Client: My target is a Transposase IS30-like HTH domain-containing protein from Thermoproteota, possibly just one domain of it: MPSVEECLEIVEKLYSQGIPVKEIAKHCGNSMSTVYKALDRLEAMGRIRRRKGRYRRHRRLSDEELAQIRELYLSGASVYEIAKRLDRPESTIYYALKRLGLK

My starting design is a 77-residue minibinder: SPGFSPEEKADLRSALENMADLKQETFSAAEIEAFVNELIAENPKYARVLREFMRRLLAIDFDEIDALYEEFADAIQ

The two are predicted to dock like this:
Amino acid sequence: MPSVEECLEIVEKLYSQGIPVKEIAKHCGNSMSTVYKALDRLEAMGRIRRRKGRYRRHRRLSDEELAQIRELYLSGASVYEIAKRLDRPESTIYYALKRLGLK
Amino acid sequence: SPGFSPEEKADLRSALENMADLKQETFSAAEIEAFVNELIAENPKYARVLREFMRRLLAIDFDEIDALYEEFADAIQ
Repeated sequence: MPSVEECLEIVEKLYSQGIPVKEIAKHCGNSMSTVYKALDRLEAMGRIRRRKGRYRRHRRLSDEELAQIRELYLSGASVYEIAKRLDRPESTIYYALKRLGLK
Repeated sequence: SPGFSPEEKADLRSALENMADLKQETFSAAEIEAFVNELIAENPKYARVLREFMRRLLAIDFDEIDALYEEFADAIQ
């Protein structure tokens, strides 16, 4: 099984190209631990920046969305109506309102 | 947190970030557990924190992951 040191270059290359971590692991003996140790080391060296998870990136509210949630809620819109308008889950709107101090 | 050095706190923070990322990369519960067990084997002192984070992480939706991480990261300070 390759060492963390042996994986640094291939992990850096593939990660920078946006390749999923599961696919990168195939190049490092199918070891998630080895890949994440390599990523930690590369980040500490300043050679990569951690990207958001694919799912996390698609679910993060923008600053514009947060402002719109505040405005709509203060104008009397329900969580359901806001969620429909923004094409977001109601849970996302609910927790956003809690973060904004409105619920 | 009492009982952890600054280096250990950084290790724990990195471990929590990596666990959150495994869930976001859609690794299974079994795969996340195996990763955590390896970390605990390397550093048994982390066991309580990592197991509790894992328990919580596996029970929440994707949109709650960032809030969970912040809660644990603040507690480690």

How does it sit on the target?

Consultant: The structures and binding effects I describe are all predictions, not measurements. On the binder's first helix, N18, D21 and L22 gather around target Y36, and E25 pairs with target R51. Loop residue F27 lies against target V21, K22 and M32. The second helix sets F35 against target M32, S33 and Y36, with E31 and E42 forming salt bridges to target K22 and K37. The fourth helix reaches target Y55, R60 and Y95.

Client: Taking that as the working design, what does the mutation F35I do to binding?

Consultant: Predicted binding becomes much weaker. The phenylalanine ring covers target M32, S33 and Y36, whereas the isoleucine candidate has no reliable placement. A shorter, branched side chain probably cannot replace that broad, flat surface.

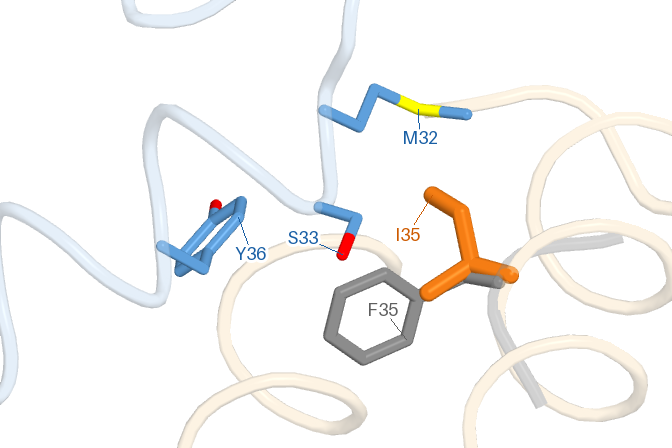
F35I is overlaid on the earlier pose beside target M32, S33 and Y36, with the old side chain gray, the new one orange and target residues blue. In every panel, a dashed line is a polar contact in that particular model; the text counts only contacts that most of the models share.

Client: Is E25Q worth synthesizing if I want tighter binding?

Consultant: No, it is predicted to bind worse. Besides its salt bridge to target R51, E25 touches target V21 and hydrogen-bonds to its backbone. Glutamine keeps the size but removes the charge, a plausible cause, though this candidate's pose is too uncertain to inspect.

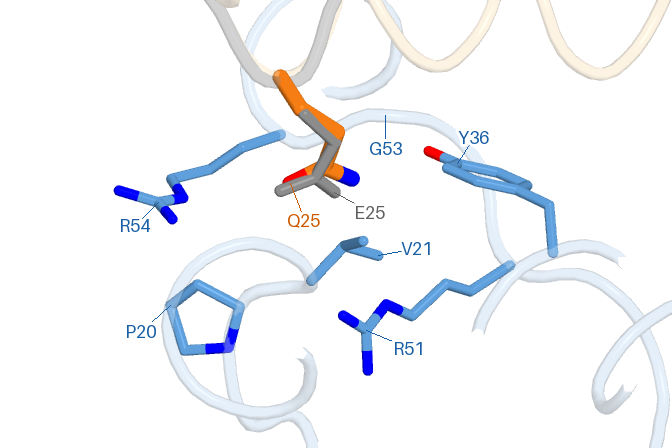
E25Q is overlaid on the earlier pose near target V21, Y36 and R51.

Client: Which binds more strongly, N18M or the working design?

Consultant: The working design, by a wide predicted margin. N18 rests on target Y36 and hydrogen-bonds to target D40 and R50. Methionine offers no comparable polar group, which may be why the candidate finds no convincing fit.

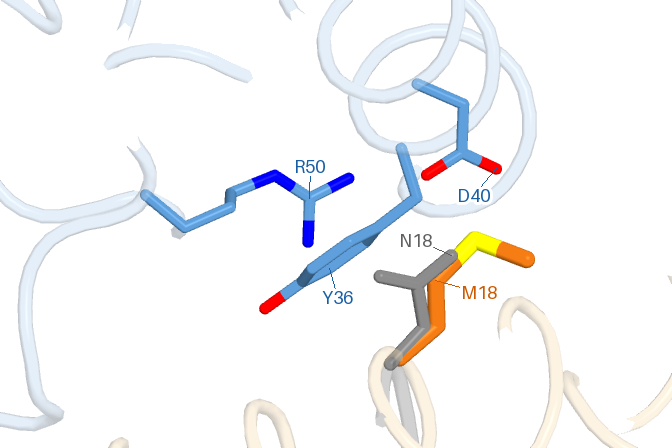
N18M is overlaid on the earlier pose beside target Y36, D40 and R50.

Client: What consequence does F27N have?

Consultant: Predicted binding becomes much stronger, and this becomes the working design. The loop residue leaves target V21, K22 and M32 for target Y55 as the binder shifts. Binder D21 gains a salt bridge to target R50, the L22 backbone bonds to target Y36, and Q24 pairs backbone to backbone with target R54, although E25 no longer rests on target V21. I infer that the bulky ring holds the binder in a less favorable position.

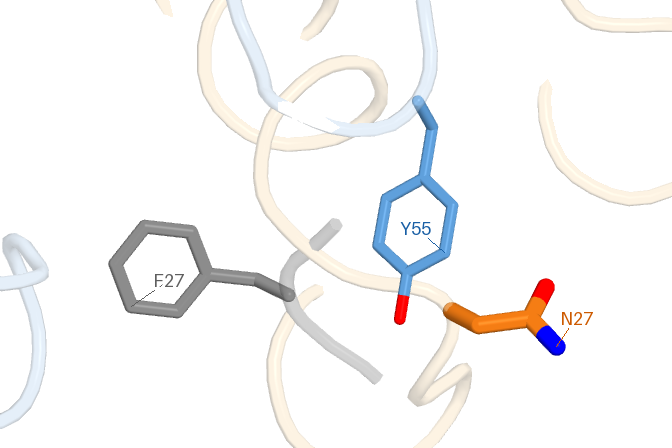
F27N appears beside target Y55, with the old binder superimposed on the new pose.

Client: With N27 in place, is Q24E worth making?

Consultant: Probably not; predicted binding looks unchanged. Q24, on the first helix, makes backbone hydrogen bonds with target R54 and Y55, and both bonds to and leans on target R56. Glutamate only grazes Y55 and R56. Binder D21 also loses its bridge to target R50, while E25 regains target V21. A negative charge near so many arginines may offset the losses.

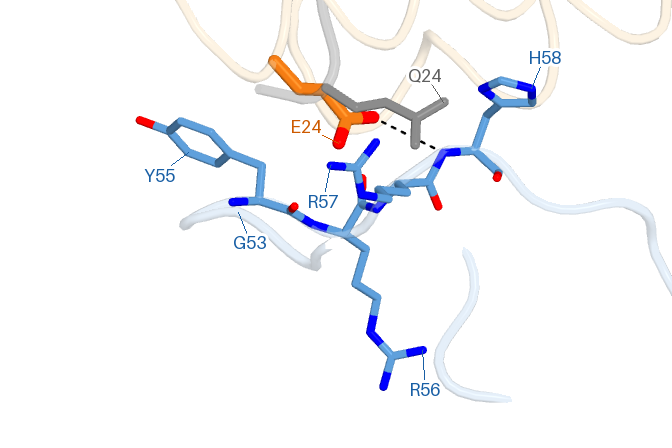
Q24E is shown with target Y55, R56 and R57.

Client: How does D61E rank against the working design?

Consultant: They look equivalent in the predictions, so D61 stays. Neither acid makes a lasting target contact from this binder loop, and an extra methylene with the same charge seems to matter little.

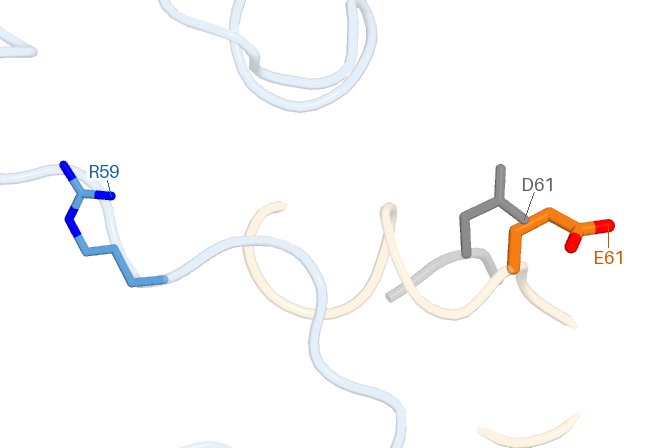
D61E is shown with target R59.

Client: What happens to binding with N18H?

Consultant: Essentially nothing is predicted to change, and N18 stays. Histidine keeps the contact with target Y36 and the hydrogen bond to target D40, and also presses against D40, but lacks the bond to target R50. That suggests the R50 bond is dispensable when a polar side chain still fits the other two partners.

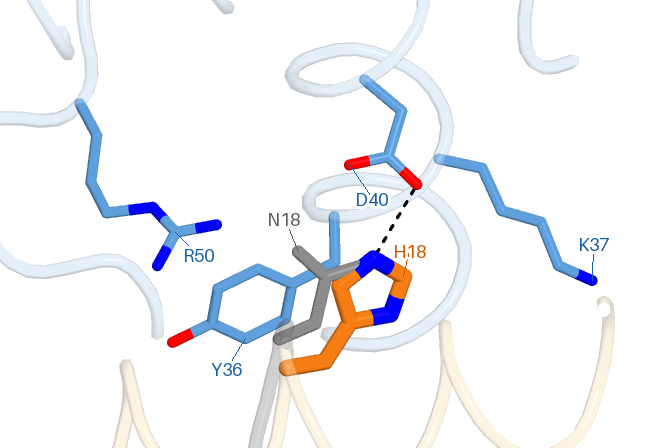
N18H is shown among target Y36, K37, D40 and R50.

Client: Would E25Q be worth synthesizing now that the binder carries N27?

Consultant: No, it is expected to bind worse here too. Glutamine trades the salt bridge to target R51 for contact with target V21 and hydrogen bonds to the V21 backbone and target Y36. The binder shifts, breaking D21's bridge to target R50 and Q24's bond to target R56. The new neutral contacts apparently do not repay those losses.

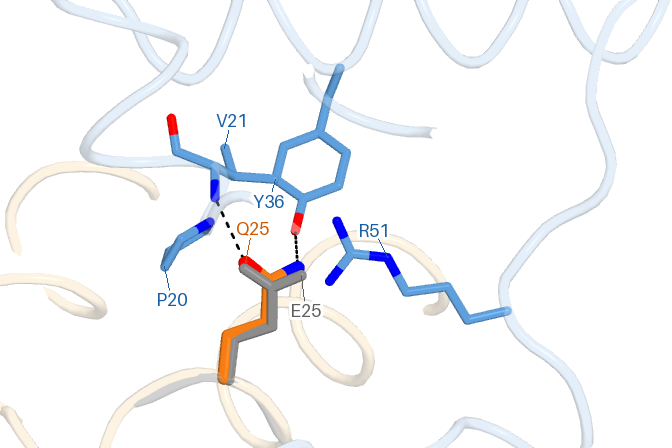
E25Q appears near target V21, Y36 and R51, with the old binder superimposed on the new pose.

Client: Rank F35Y against the working design. Which binds more strongly?

Consultant: The candidate is predicted to be stronger, so the working design now carries F27N and F35Y. Tyrosine covers the same target M32, S33 and Y36, keeping the ring and adding a hydroxyl. Elsewhere, binder E64 gains a hydrogen bond to target S91, while D21 stops resting on target Y36 and L22 loses contacts with target M32 and Y36. The hydroxyl has no evident partner, so the contacts do not clearly explain the gain.

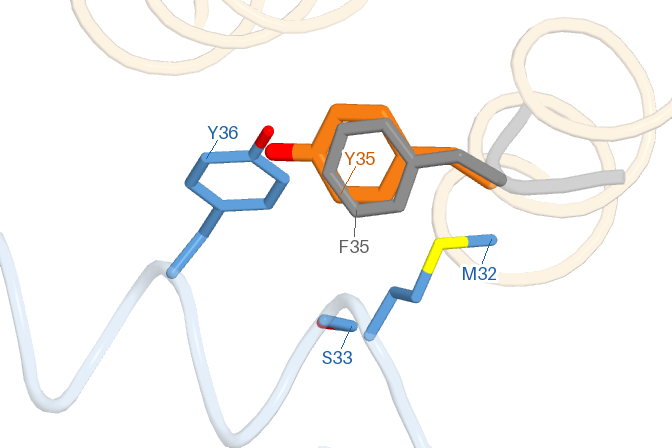
F35Y is shown against target M32, S33 and Y36.

Client: What effect does Q24R have on that design?

Consultant: Predicted binding becomes weaker. Arginine retains the backbone pairing with target R54 but gives up target Y55 and R56, and binder E64 loses target S91. Since glutamate also sheds contacts here without a penalty, I suspect the positive charge suits this arginine-rich target loop poorly.

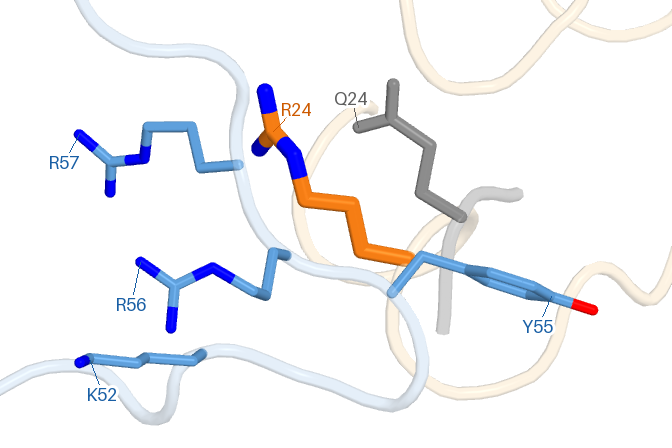
Q24R is shown with target K52, Y55, R56 and R57.

Client: Should I synthesize E17R for tighter binding?

Consultant: Probably not; computed binding is about the same. E17, on the first helix, has no stable partner in the working design. Arginine forms a salt bridge with target E43 but also approaches the like-charged target R50. Binder L22 and E25 gain contacts with target Y36 and V21, while E64 and E70 lose target S91 and Y95. The gains and costs seem to cancel.

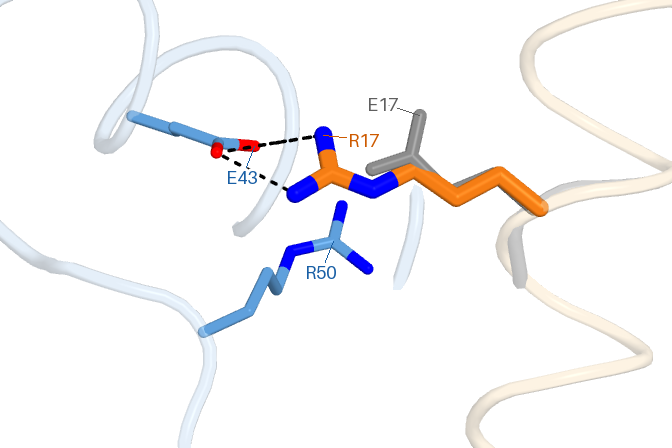
E17R appears near target E43 and R50, with the old binder superimposed on the new pose.

Client: Which is stronger, E25L or the working design?

Consultant: The working design is predicted to bind far more strongly. Leucine cannot form the salt bridge to target R51, and no dependable pose emerges. Losing polarity as well as charge may explain a larger penalty than glutamine's.

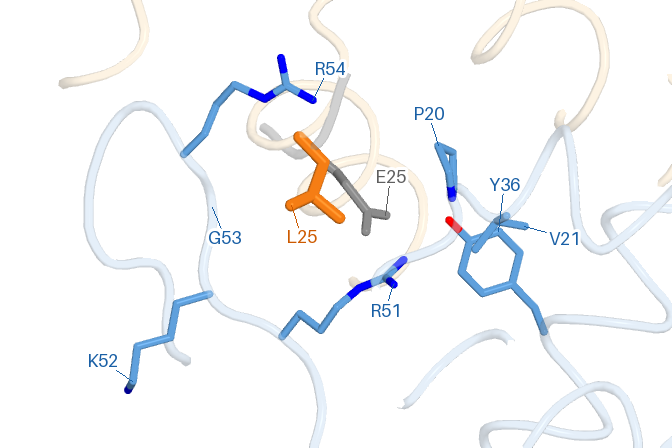
E25L is shown with target V21, Y36 and R51.

Client: And what does E25G do?

Consultant: Modelled binding becomes much weaker. Glycine leaves nothing to pair with target R51, and the binder moves. Its D21 and L22 pick up contacts around target Y36 and M32, but Q24 loses its hydrogen bonds to target R54, Y55 and R56. The salt bridge may position this whole stretch, and glycine could also loosen the helix.

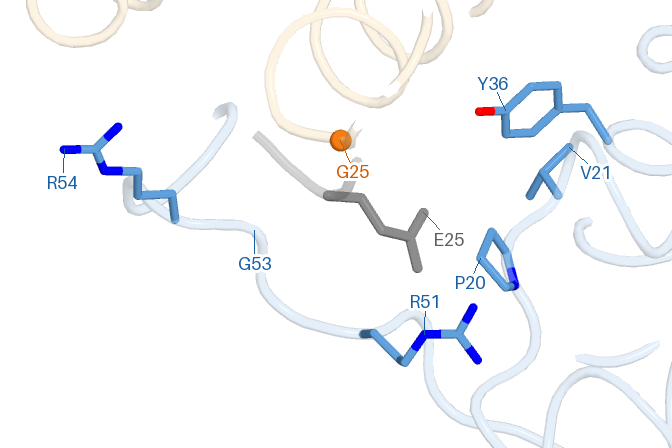
E25G is shown with target V21, Y36, R51 and R54.

Client: Is E17D a candidate worth making?

Consultant: No, the prediction is weaker binding. Neither acid holds a target contact, yet the pose changes. Binder Q24 loses its bonds to target R54, Y55 and R56 and settles against G53, L22 meets target M32, and binder R13 comes near the like-charged target R60. Aspartate's lower preference for helices might contribute, but no direct contact explains it.

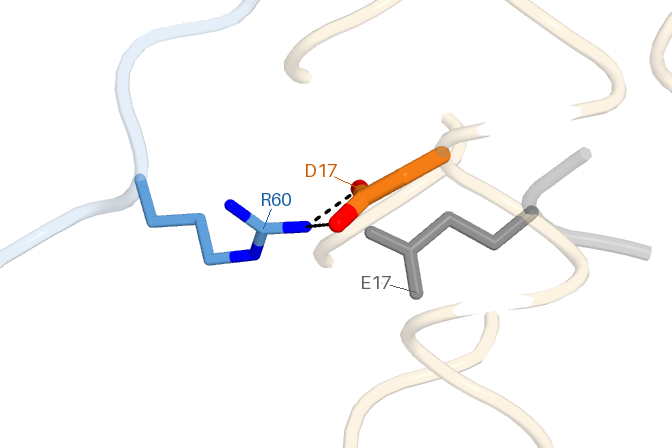
E17D is shown with target R60.

Client: How does N18Q compare with the working design?

Consultant: The working design is far ahead in predicted binding. Glutamine has the same amide that N18 presents to target D40 and R50, yet the candidate cannot be placed with confidence. Asparagine and histidine both carry their polar group one methylene from the backbone, so the longer, more flexible glutamine and methionine may overshoot the site.

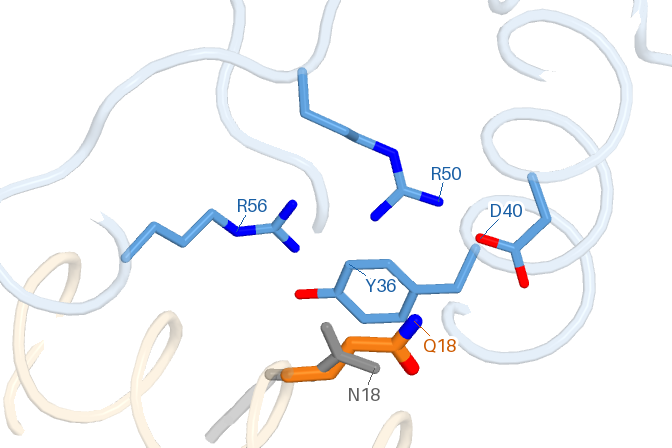
N18Q is shown with target Y36, D40, R50 and R56.

Client: What consequence does D21V have?

Consultant: Predicted binding falls sharply. In the working design, D21 bridges target R50 and R60 from the first helix. Valine only brushes target Y36 and R50, and binder Q24 loses its bond to target R56. Taking the negative charge away from those arginines is the likely cost.

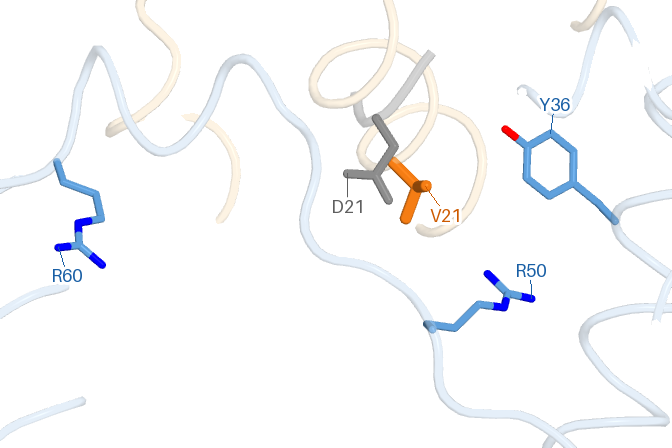
D21V is shown with target Y36, R50 and R60.

Client: Would E71N be worth synthesizing?

Consultant: No, it is expected to bind worse. E71, on the fourth helix, only skims target Y95, and asparagine makes no lasting contact. Binder E64 and E70 lose target S91 and Y95, while L22 gains target M32. So slight an original contact explains little; the effect may come through this helix's charge or seating.

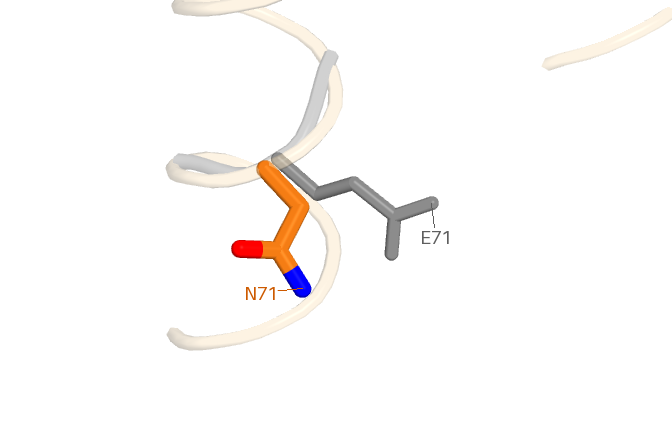
E71N appears with the old binder superimposed on the new pose and no target residue near enough to draw.

Client: Rank E42D against the working design.

Consultant: The working design is predicted to bind much more strongly. From the second helix, E42 hydrogen-bonds to target S33 and forms a salt bridge with target K37. Aspartate keeps only the bridge. Binder Q24, E64 and E70 also lose contacts with target R56, S91 and Y95, though L22 and E25 gain target M32 and P20. Charge alone seems insufficient without glutamate's reach.

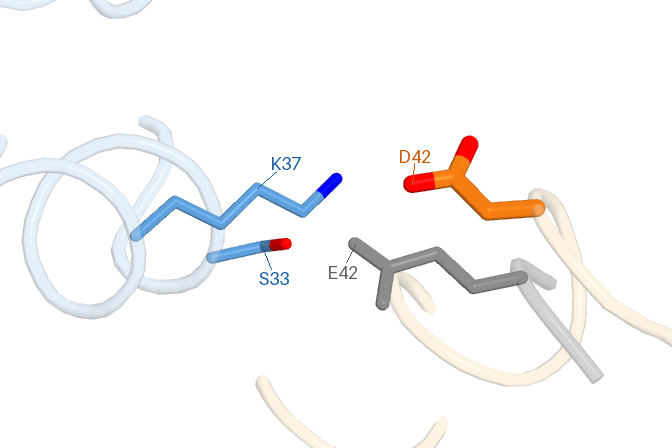
E42D is shown beside target S33 and K37.

Client: What does E42S do to binding?

Consultant: It becomes much weaker in the predictions. Serine holds neither target S33 nor K37. Binder E70 also loses target Y95, and new contacts from D63 and D66 to target P89 and H58 apparently do not compensate. This fits a need for both length and charge.

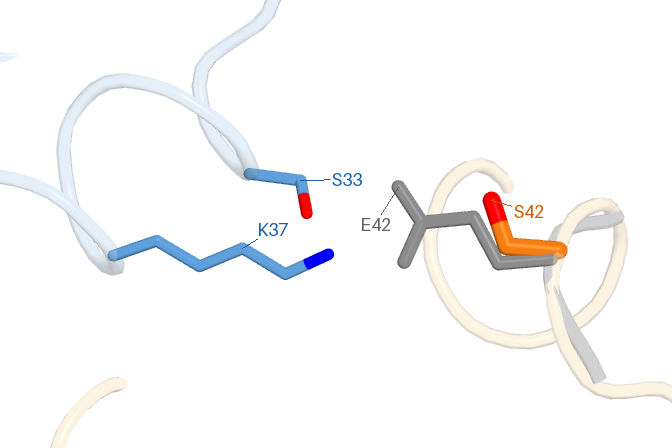
E42S is shown beside target S33 and K37.

Client: Which design comes out best overall?

Consultant: The one carrying F27N and F35Y, which has a confidently modelled interface and is predicted to bind far better than the start: SPGFSPEEKADLRSALENMADLKQETNSAAEIEAYVNELIAENPKYARVLREFMRRLLAIDFDEIDALYEEFADAIQ

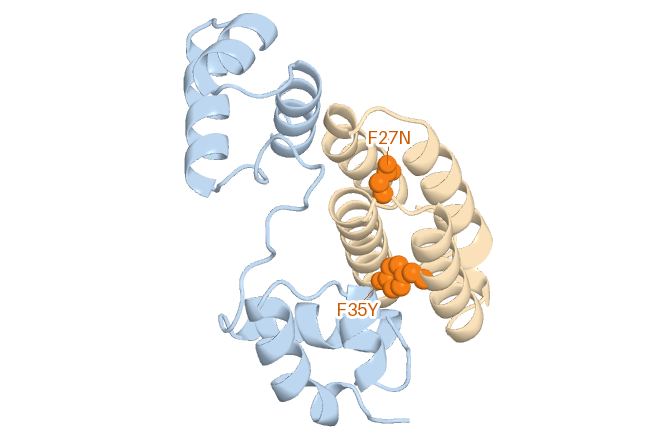
The whole final complex shows the target in pale blue and the binder in pale orange, with the F27N and F35Y side chains as orange spheres.

Client: So what does this target want from a binder?

Consultant: The predictions favor acids facing its basic residues: binder D21 at target R50 and R60, E25 at target R51, and a full-length glutamate at 42 reaching target S33 and K37. They favor an aromatic ring at binder position 35, preferably tyrosine, over target M32, S33 and Y36, and asparagine or histidine at 18 beside target D40. At 27, asparagine is preferred to phenylalanine, in a pose where binder Q24 pairs with the backbone of target R54 and Y55. The fourth helix adds contacts at target S91 and Y95.

They argue against removing the charge at binder positions 21, 25 or 42, shortening 42, losing the ring at 35, or putting a long, flexible side chain at 18 or arginine at 24. D61E, Q24E and E17R look tolerated without benefit, while E17D and E71N suggest that even residues with little direct contact can affect predicted binding.